The target is a resolvase/invertase-type recombinase catalytic domain-containing protein from Nocardia.

Target sequence: MIYGYARAAHPWDLTVEVVSLRRSGCDHVFHDAYTEDDPREDWAQLIERVQPGDTIRFVEFDRVARDTDEAVFILDGLTELGVQTEFLVHRH

Starting nanobody, numbered sequentially along the chain: QVQLQESGGGLVQAGGSLRLSCAASGSLFGDLAWTWYRQAPGKQREWVATMLSEGDIDYASSVEGRFTLSRDNAKNTVYLQMNSLKPEDTAVYYCNLFLNLKDYWGQGTQVTVSS

Predicted complex (target, then binder):
Amino acid sequence: MIYGYARAAHPWDLTVEVVSLRRSGCDHVFHDAYTEDDPREDWAQLIERVQPGDTIRFVEFDRVARDTDEAVFILDGLTELGVQTEFLVHRH
Amino acid sequence: QVQLQESGGGLVQAGGSLRLSCAASGSLFGDLAWTWYRQAPGKQREWVATMLSEGDIDYASSVEGRFTLSRDNAKNTVYLQMNSLKPEDTAVYYCNLFLNLKDYWGQGTQVTVSS
């Protein structure tokens, strides 16, 4: 399965991200709006669903987490689970 | 509650044309995107084309140059003009409206392209 995860502060930006991930071939796209309490409900559902060999696709690196150290920690954990990660805005 | 009605599907010979319609009920406010998907028997759903509310339209490479997405805002309707149809275009075509981060789906309309 190829999953997408979108995260943005404004509904239009989130709409654009979800659309971009769907166009790239994601089977399902999960999304969370950024808020101060940010429970990341869709992220939690995605993590429960994902299996070894699946891919999670993001638009950009900072969609993983706002803090770079947290994002690296999350990506390392996904790698340990056998989950691949991809980014749309990753140029050659 | 938004409801979508697809129409315009049918049987056509290869090289022919069809025009699909997707009409939404009610008033549409907010951020939205219109998308056509298609699904052939035994295959995963395939993205075909998307129109954002303020202009950008994108097509899958398999249909680019043959399919044209357009809209009539007065009727809350989008159209998919399908030209130079191939047997590979045979599928159920689904209209999706992504409005304020919520998906609305039509029931689908069958397109069959015979050789």
């Amino acid at each position: 399965m190829i999953y997408g995860y979108a995260r943005a502060a404004h509904p239009w930006d989130l709409t654009v991200e979800v659309v971009s991930l769907r166009r790239s071939g994601c089977d399902h796209v999960f999304h969370d709006a950024y808020t101060e309490d940010d429970p990341r409900e869709d992220w939690a559902q995605l993590i429960e669903r994902v299996q070894p060999g699946d891919t999670i696709r993001f638009v950009e690196f900072d969609r993983v987490a706002r803090d770079t150290d947290e994002a690296v920690f999350i990506l390392d954990g996904l790698t340990e689970l056998g989950v691949q990660t991809e980014f749309l805005v990753h140029r050659h | 509650q938004v409801q979508l009605q697809e129409s315009g599907g049918g049987l056509v010979q290869a090289g022919g044309s069809l025009r699909l319609s997707c009409a939404a009920s009610g008033s549409l406010f907010g951020d939205l995107a219109w998308t056509w998907y298609r699904q052939a028997p035994g295959k995963q759903r395939e993205w075909v084309a998307t129109m954002l509310s303020e202009g950008d339209i994108d097509y899958a490479s398999s249909v680019e140059g043959r399919f044209t997405l357009s809209r009539d805002n007065a009727k809350n309707t989008v159209y998919l003009q399908m030209n130079s149809l191939k047997p590979e275009d045979t599928a159920v075509y689904y209209c999706n409206l992504f409005l304020n981060l919520k998906d609305y789906w039509g029931q689908g309309t069958q397109v069959t392209v015979s050789s």

All structures and binding outcomes are computed from models of the complex, and none is measured.

## Trial 1: T50A and D58Q

Introduced into the binder's CDR2, T50A and D58Q give a predicted affinity that is greatly improved over the starting design. T50 packs against target V19, which the smaller alanine only grazes. Q58 replaces the salt bridge from D58 to target R23 with a hydrogen bond and retains the packing. Elsewhere, binder D31, W47 and L52 gain packing on target P11, R22 and V16, respectively, although D31 loses its hydrogen bond to the target W12 backbone. A smaller side chain and a neutral amide may let the binder settle differently against the helix. Both substitutions are carried forward as the baseline, the best design so far.

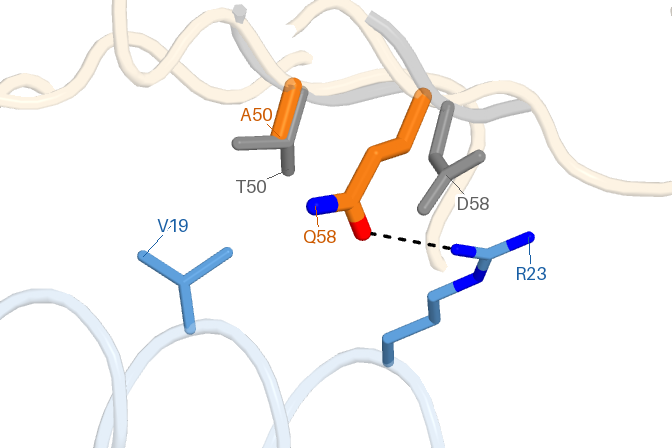
T50A and D58Q beside target V19 and R23, with old side chains in gray, new ones in orange and target residues in blue. Only one of the repeated predictions is pictured each time, with dashes for its possible hydrogen bonds; some don't hold up in repeat predictions, and the text doesn't count them.

## Trial 2: L32S, L52Y and Y59D

Carrying L32S in CDR1 with L52Y and Y59D in CDR2, the binder is predicted to bind far worse than the baseline. Position 32 remains marginal to target W12 and T15. Y52 keeps the leucine's packing on target W12 and V19 but loses V16, and D59 lacks the backbone hydrogen bond that Y59 makes to target R23. Either loss could contribute, and the baseline stands.

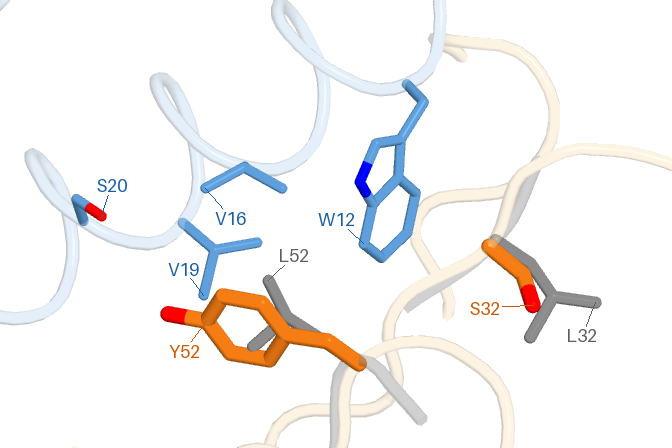
L52Y and L32S with target W12, V16, V19 and S20.

## Trial 3: L32Y, E54N and F98L

In the presence of L32Y, E54N and F98L, one in each CDR, modelled binding appears enhanced. Y32, like the leucine, only brushes target W12 and T15. N54 packs on target W12, whereas E54 has no consistent contact. L98 retains the phenylalanine's packing on target V18 but gives up T15. Binder D31 recovers its hydrogen bond to the W12 backbone, while L52 loses packing on target V19. Closer engagement of W12 may explain the gain, although no single substitution can be credited. All three enter the baseline.

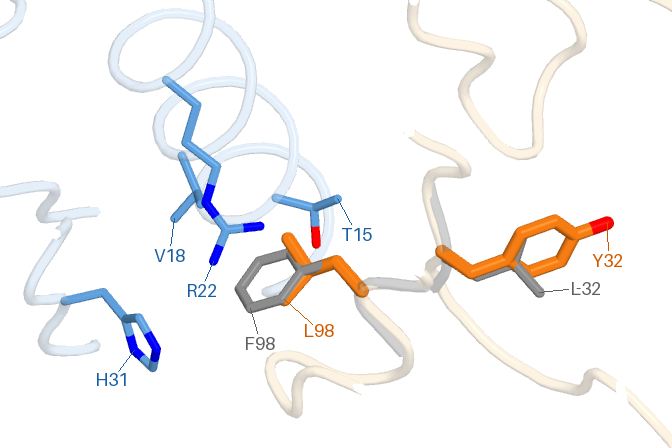
F98L and L32Y with target T15, V18, R22 and H31.

## Trial 4: D31F, A50T and Q58D

With D31F in CDR1 and the reversions A50T and Q58D, the predicted association seems to deteriorate sharply. F31 packs on target H10, P11 and W12 but cannot make the aspartate's hydrogen bond. T50 and L52 regain packing on target V19, and D58 restores the salt bridge to target R23. However, binder W47 loses target R22, L52 loses target V16, and Y59 loses its backbone hydrogen bond to R23. The added hydrophobic contact apparently does not offset these losses, and the variant is set aside.

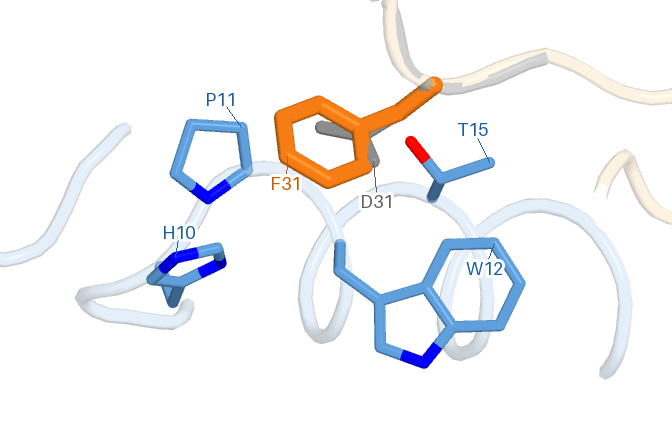
D31F with target H10, P11, W12 and T15.

## Trial 5: N54Q and D103E

Introduced into the binder, N54Q in CDR2 and D103E in CDR3 give a predicted affinity that is compromised. Each lengthens a side chain by one methylene without altering its functional group. Q54 still packs on target W12, E103 still forms a salt bridge with target R22, and binder L52 adds packing on target V19. The contacts do not explain the decline, though longer side chains may cost more to immobilize. Neither substitution is kept.

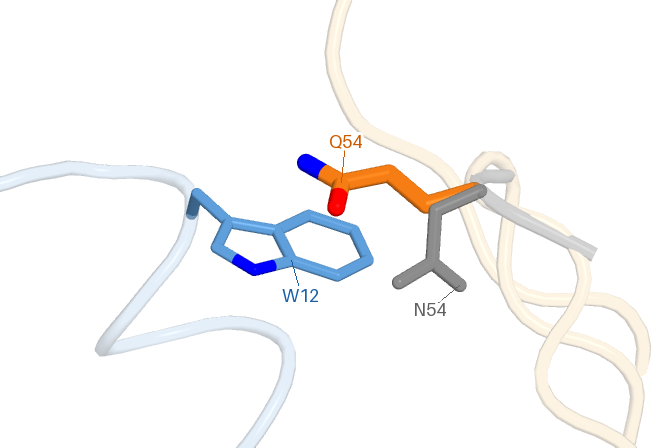
N54Q beside target W12.

## Trial 6: N54W and L101G

Carrying N54W in CDR2 and L101G in CDR3, the binder is expected to bind much worse than the baseline. The model finds no reliable binding arrangement, so new contacts cannot be assigned. Glycine removes the side chain that packs on target L14 and may loosen the loop, while tryptophan adds considerable bulk where N54 meets target W12. The baseline is retained.

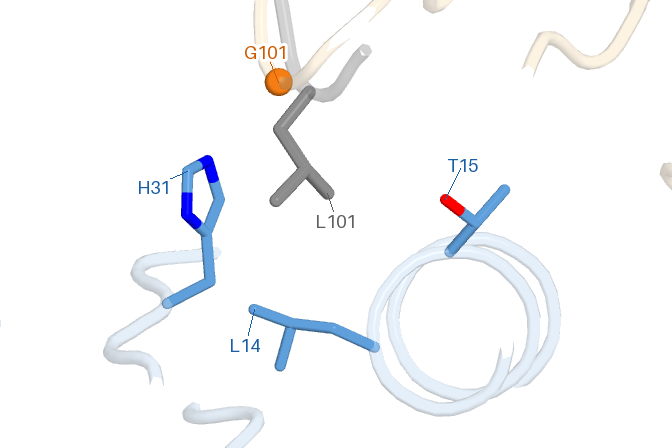
L101G with target L14, T15 and H31, the variant overlaid on the baseline pose.

## Trial 7: N96T and L101F

In the presence of N96T and L101F, both in CDR3, predicted binding appears greatly diminished. T96 hydrogen-bonds to target R22, which N96 only grazes, and binder T35 and Y37 also form hydrogen bonds to it, with Y37 adding packing. F101 keeps the leucine's contact with target L14 and extends to H10, P11 and A33. Meanwhile, binder L52 loses target V16 and Y59 loses its backbone hydrogen bond to target R23. The gains around CDR3 may come at the cost of CDR2's fit, and the substitutions are dropped.

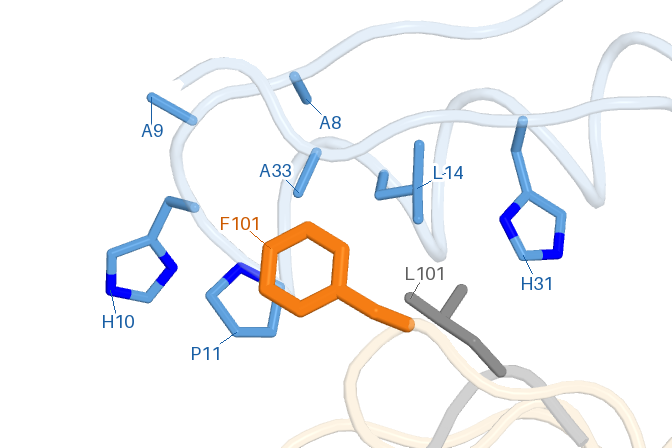
L101F with target A8, A9, H10, P11, L14, H31 and A33.

## Trial 8: L101E and D103L

With L101E and D103L in CDR3, the modelled association seems to deteriorate severely. The placement of the variant is uncertain. In the baseline, L101 packs on target L14 and D103 pairs with target R22. The substitutions put a charge at the hydrophobic contact and a hydrocarbon at the charged one, plausibly mismatching both. The baseline is unchanged.

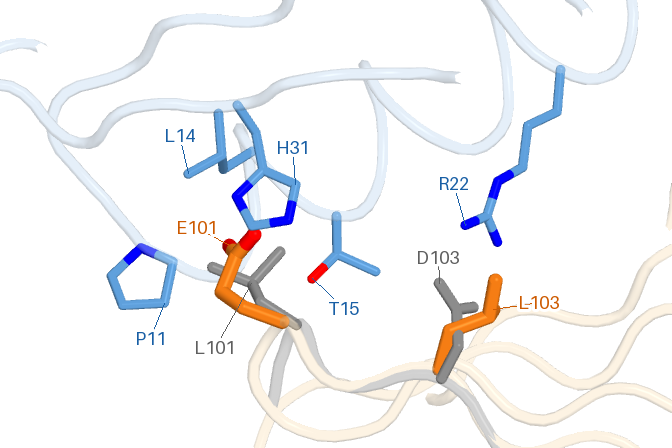
L101E and D103L with target P11, L14, T15, R22 and H31, the variant overlaid on the baseline pose.

## Trial 9: L52M and L98Q

Introduced into the binder, L52M in CDR2 and L98Q in CDR3 give a predicted affinity that is severely compromised. No dependable complex emerges. The original leucines pack on target W12 and V16 (L52) and V18 (L98). Methionine is hydrophobic but more flexible, and glutamine would bring a polar amide against a valine, so either could weaken the packing. Both leucines stay.

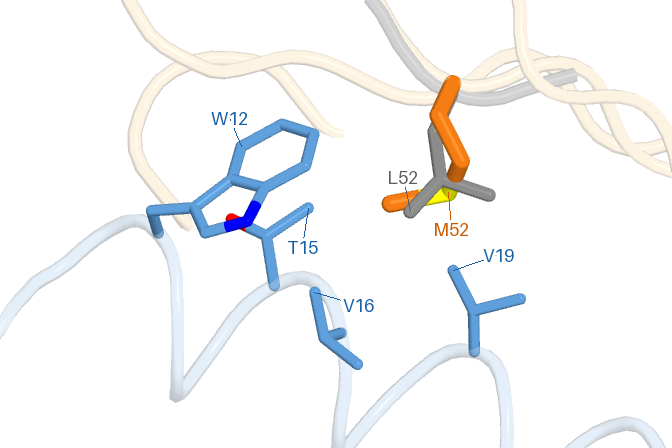
L52M with target W12, T15, V16 and V19.

## Trial 10: Y32T, L52R and N54D

Carrying Y32T in CDR1 with L52R and N54D in CDR2, the binder is predicted to bind far less well than the baseline. Its orientation on the target is unresolved. Y32 lies at the margin of the baseline interface, whereas L52 and N54 both pack on target W12. Charges beside this indole and neighboring V16 may be costly to desolvate. None of the three is adopted.

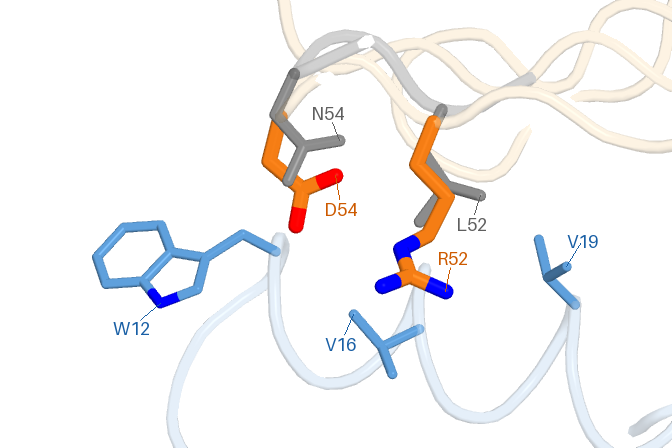
L52R and N54D with target W12, V16 and V19.

## Trial 11: D31L, S53D and N54E

In the presence of D31L in CDR1 with S53D and N54E in CDR2, computed binding appears strongly diminished. The variant cannot be placed with confidence. Leucine cannot reproduce the hydrogen bond from D31 to the target W12 backbone, and adjacent carboxylates replace S53, which skims W12, and N54, which packs on it. The starting design accommodates E54, so that reversion is unlikely to be the whole explanation. The baseline stands.

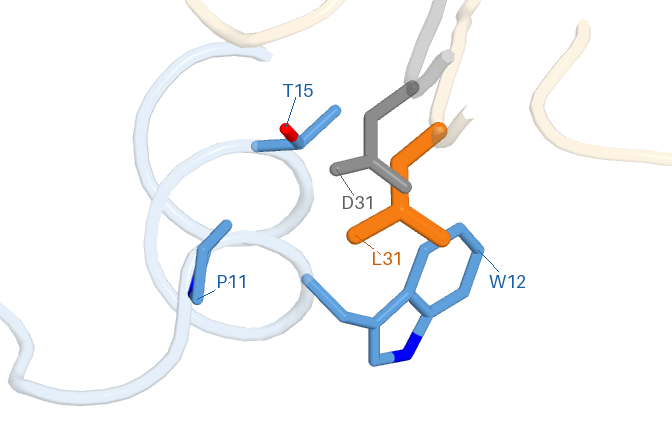
D31L with target P11, W12 and T15.

## Trial 12: L98G and D103Q

With L98G and D103Q in CDR3, the predicted association seems to weaken greatly. The model offers no trustworthy binding mode. Glycine removes the side chain that packs on target V18, and glutamine lacks the charge needed for the salt bridge to target R22. CDR3 would thus give up both a hydrophobic and an ionic contact with the helix. The substitutions are discarded.

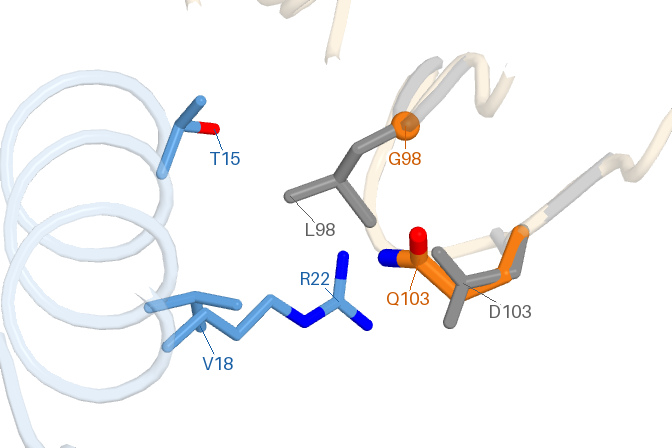
D103Q and L98G with target T15, V18 and R22, the variant overlaid on the baseline pose.

## Trial 13: D31M, N96E and D103T

Introduced into the binder, D31M in CDR1 with N96E and D103T in CDR3 give an expected affinity that is heavily compromised. New contacts cannot be read reliably. Methionine removes the carboxylate that bonds to the target W12 backbone, and threonine removes the one paired with target R22. E96 offers a replacement charge where N96 grazes R22, but does not rescue this combination. The baseline is kept.

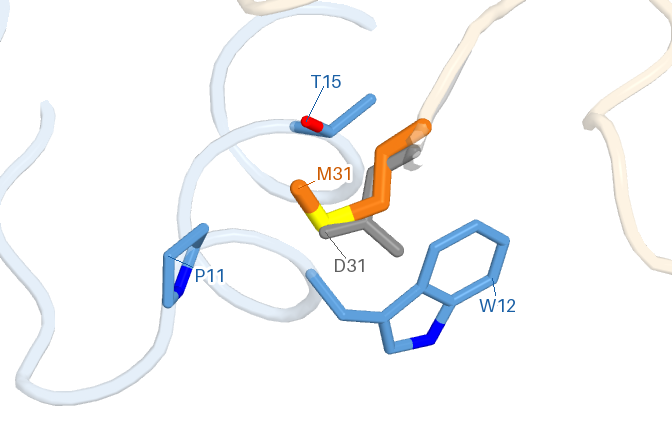
D31M with target P11, W12 and T15.

## Trial 14: L52A and L101V

Carrying L52A in CDR2 and L101V in CDR3, the binder is modelled to bind much worse than the baseline. No well-defined pose results. Both replacements are hydrophobic but shorter, and may fail to reach target W12 and V16 from position 52 or target L14 from position 101. Hydrophobicity alone seems insufficient, and the leucines are retained.

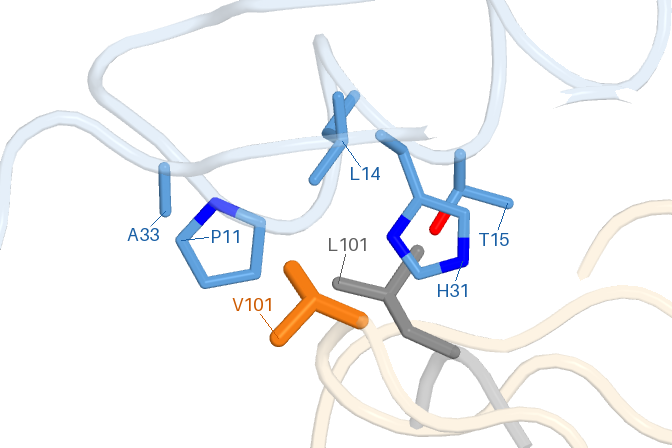
L101V with target P11, L14, T15, H31 and A33.

## Trial 15: A50T, L52F and Q58D

In the presence of A50T, L52F and Q58D, all in CDR2, predicted binding appears diminished. F52 keeps the leucine's packing on target W12 and V16 and adds V19, against which T50 also packs. D58 forms a salt bridge with target R23 in place of the glutamine's hydrogen bond and packing. As in trial 4, binder W47 loses target R22 and Y59 loses its backbone hydrogen bond to R23. This recurrence suggests that the shared reversions disturb the fit at the arginines. The variant is not carried forward.

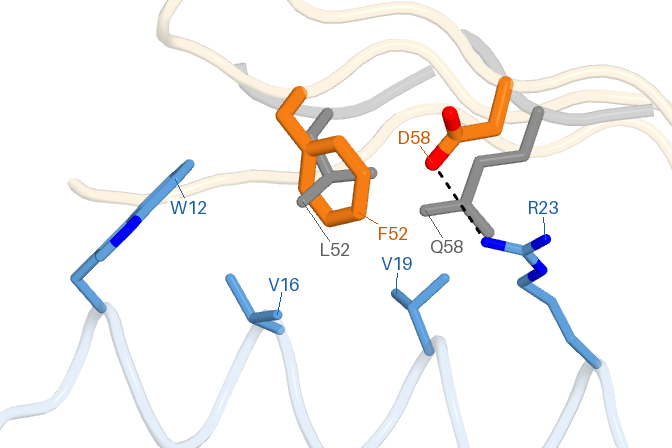
L52F and Q58D with target W12, V16, V19 and R23.

## Trial 16: Y59N and N96R

With Y59N in CDR2 and N96R in CDR3, the computed association seems to deteriorate greatly. The binder's position is poorly determined. R96 would place a positive charge near target R22, which N96 only brushes, and may be repelled. Y59 bonds to target R23 through its backbone, so any effect of replacing its side chain is probably indirect. The baseline is unchanged.

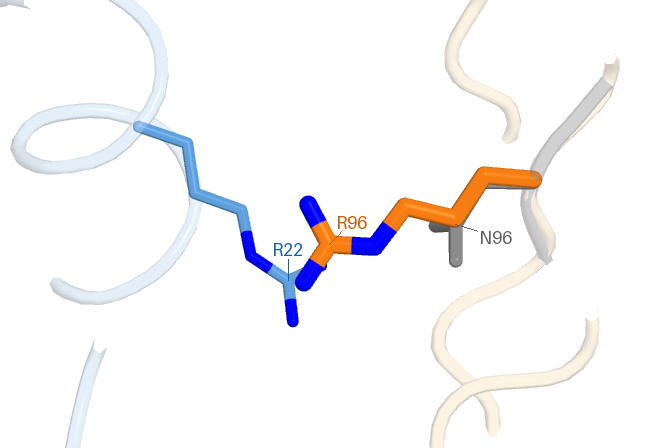
N96R beside target R22, the variant overlaid on the baseline pose.

## Trial 17: A33F, S53D and Q58D

Introduced into the binder, A33F in CDR1 with S53D and Q58D in CDR2 give a predicted affinity that is greatly reduced. No credible arrangement is obtained. Phenylalanine may crowd target T15 and V19, which A33 only skims. D53 adds a charge near target W12, and D58 removes the amide that hydrogen-bonds to target R23. These substitutions are not kept.

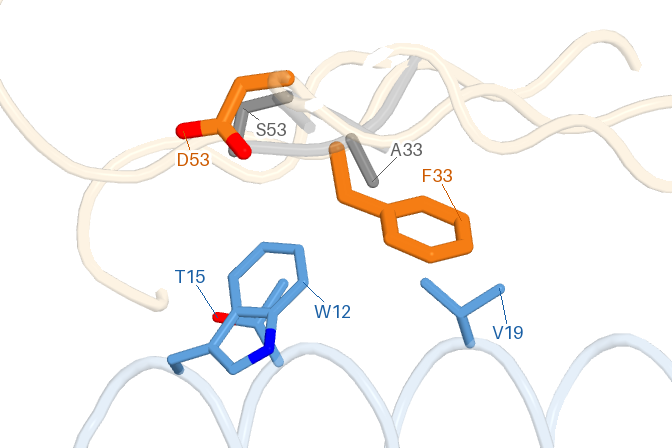
A33F and S53D with target W12, T15 and V19, the variant overlaid on the baseline pose.

## Final design and target preferences

The best design overall comes from trial 3 and carries L32Y, T50A, E54N, D58Q and F98L. It is predicted to bind far better than the starting nanobody, with moderate confidence in the modelled interface.

Final sequence: QVQLQESGGGLVQAGGSLRLSCAASGSLFGDYAWTWYRQAPGKQREWVAAMLSNGDIQYASSVEGRFTLSRDNAKNTVYLQMNSLKPEDTAVYYCNLLLNLKDYWGQGTQVTVSS

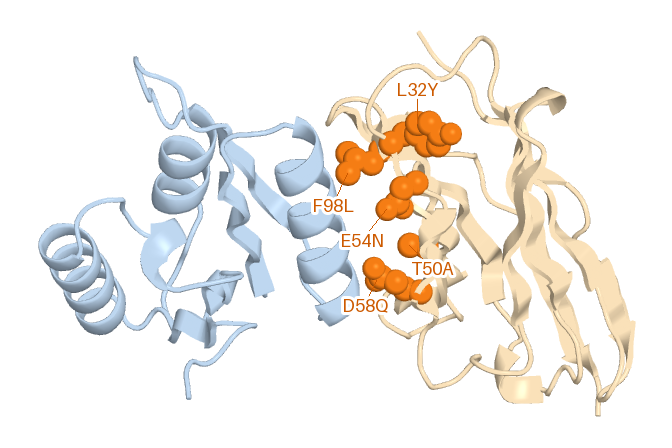
The final complex, with the target in pale blue, the binder in pale orange and side chains that differ from the start as orange spheres.

The predictions favor a binder that covers the hydrophobic surface of the target helix and meets its arginines with polar groups. Because every trial combines substitutions, preferences at individual positions remain inferences.

The hydrophobic contacts favor leucine at binder position 52 against target W12 and V16, at 98 against V18, and at 101 against L14. Target W12 is further held by binder D31, which hydrogen-bonds to its backbone, and by the compact, neutral N54. At the arginines, the favored arrangement pairs binder D103 with target R22, packs framework W47 on both R22 and R23, and hydrogen-bonds R23 through Q58 and the Y59 backbone. A small residue at binder position 50 accompanies this fit.

The predictions disfavor combinations that shorten the leucines or make them polar, put hydrophobic residues at 31, remove the negative charge at 103, or add charge at 53 or 96. Extra contact is not sufficient either: variants with aromatic residues at 31, 52 or 101, or with a salt bridge restored at 58, all have lower predicted affinity than their baseline.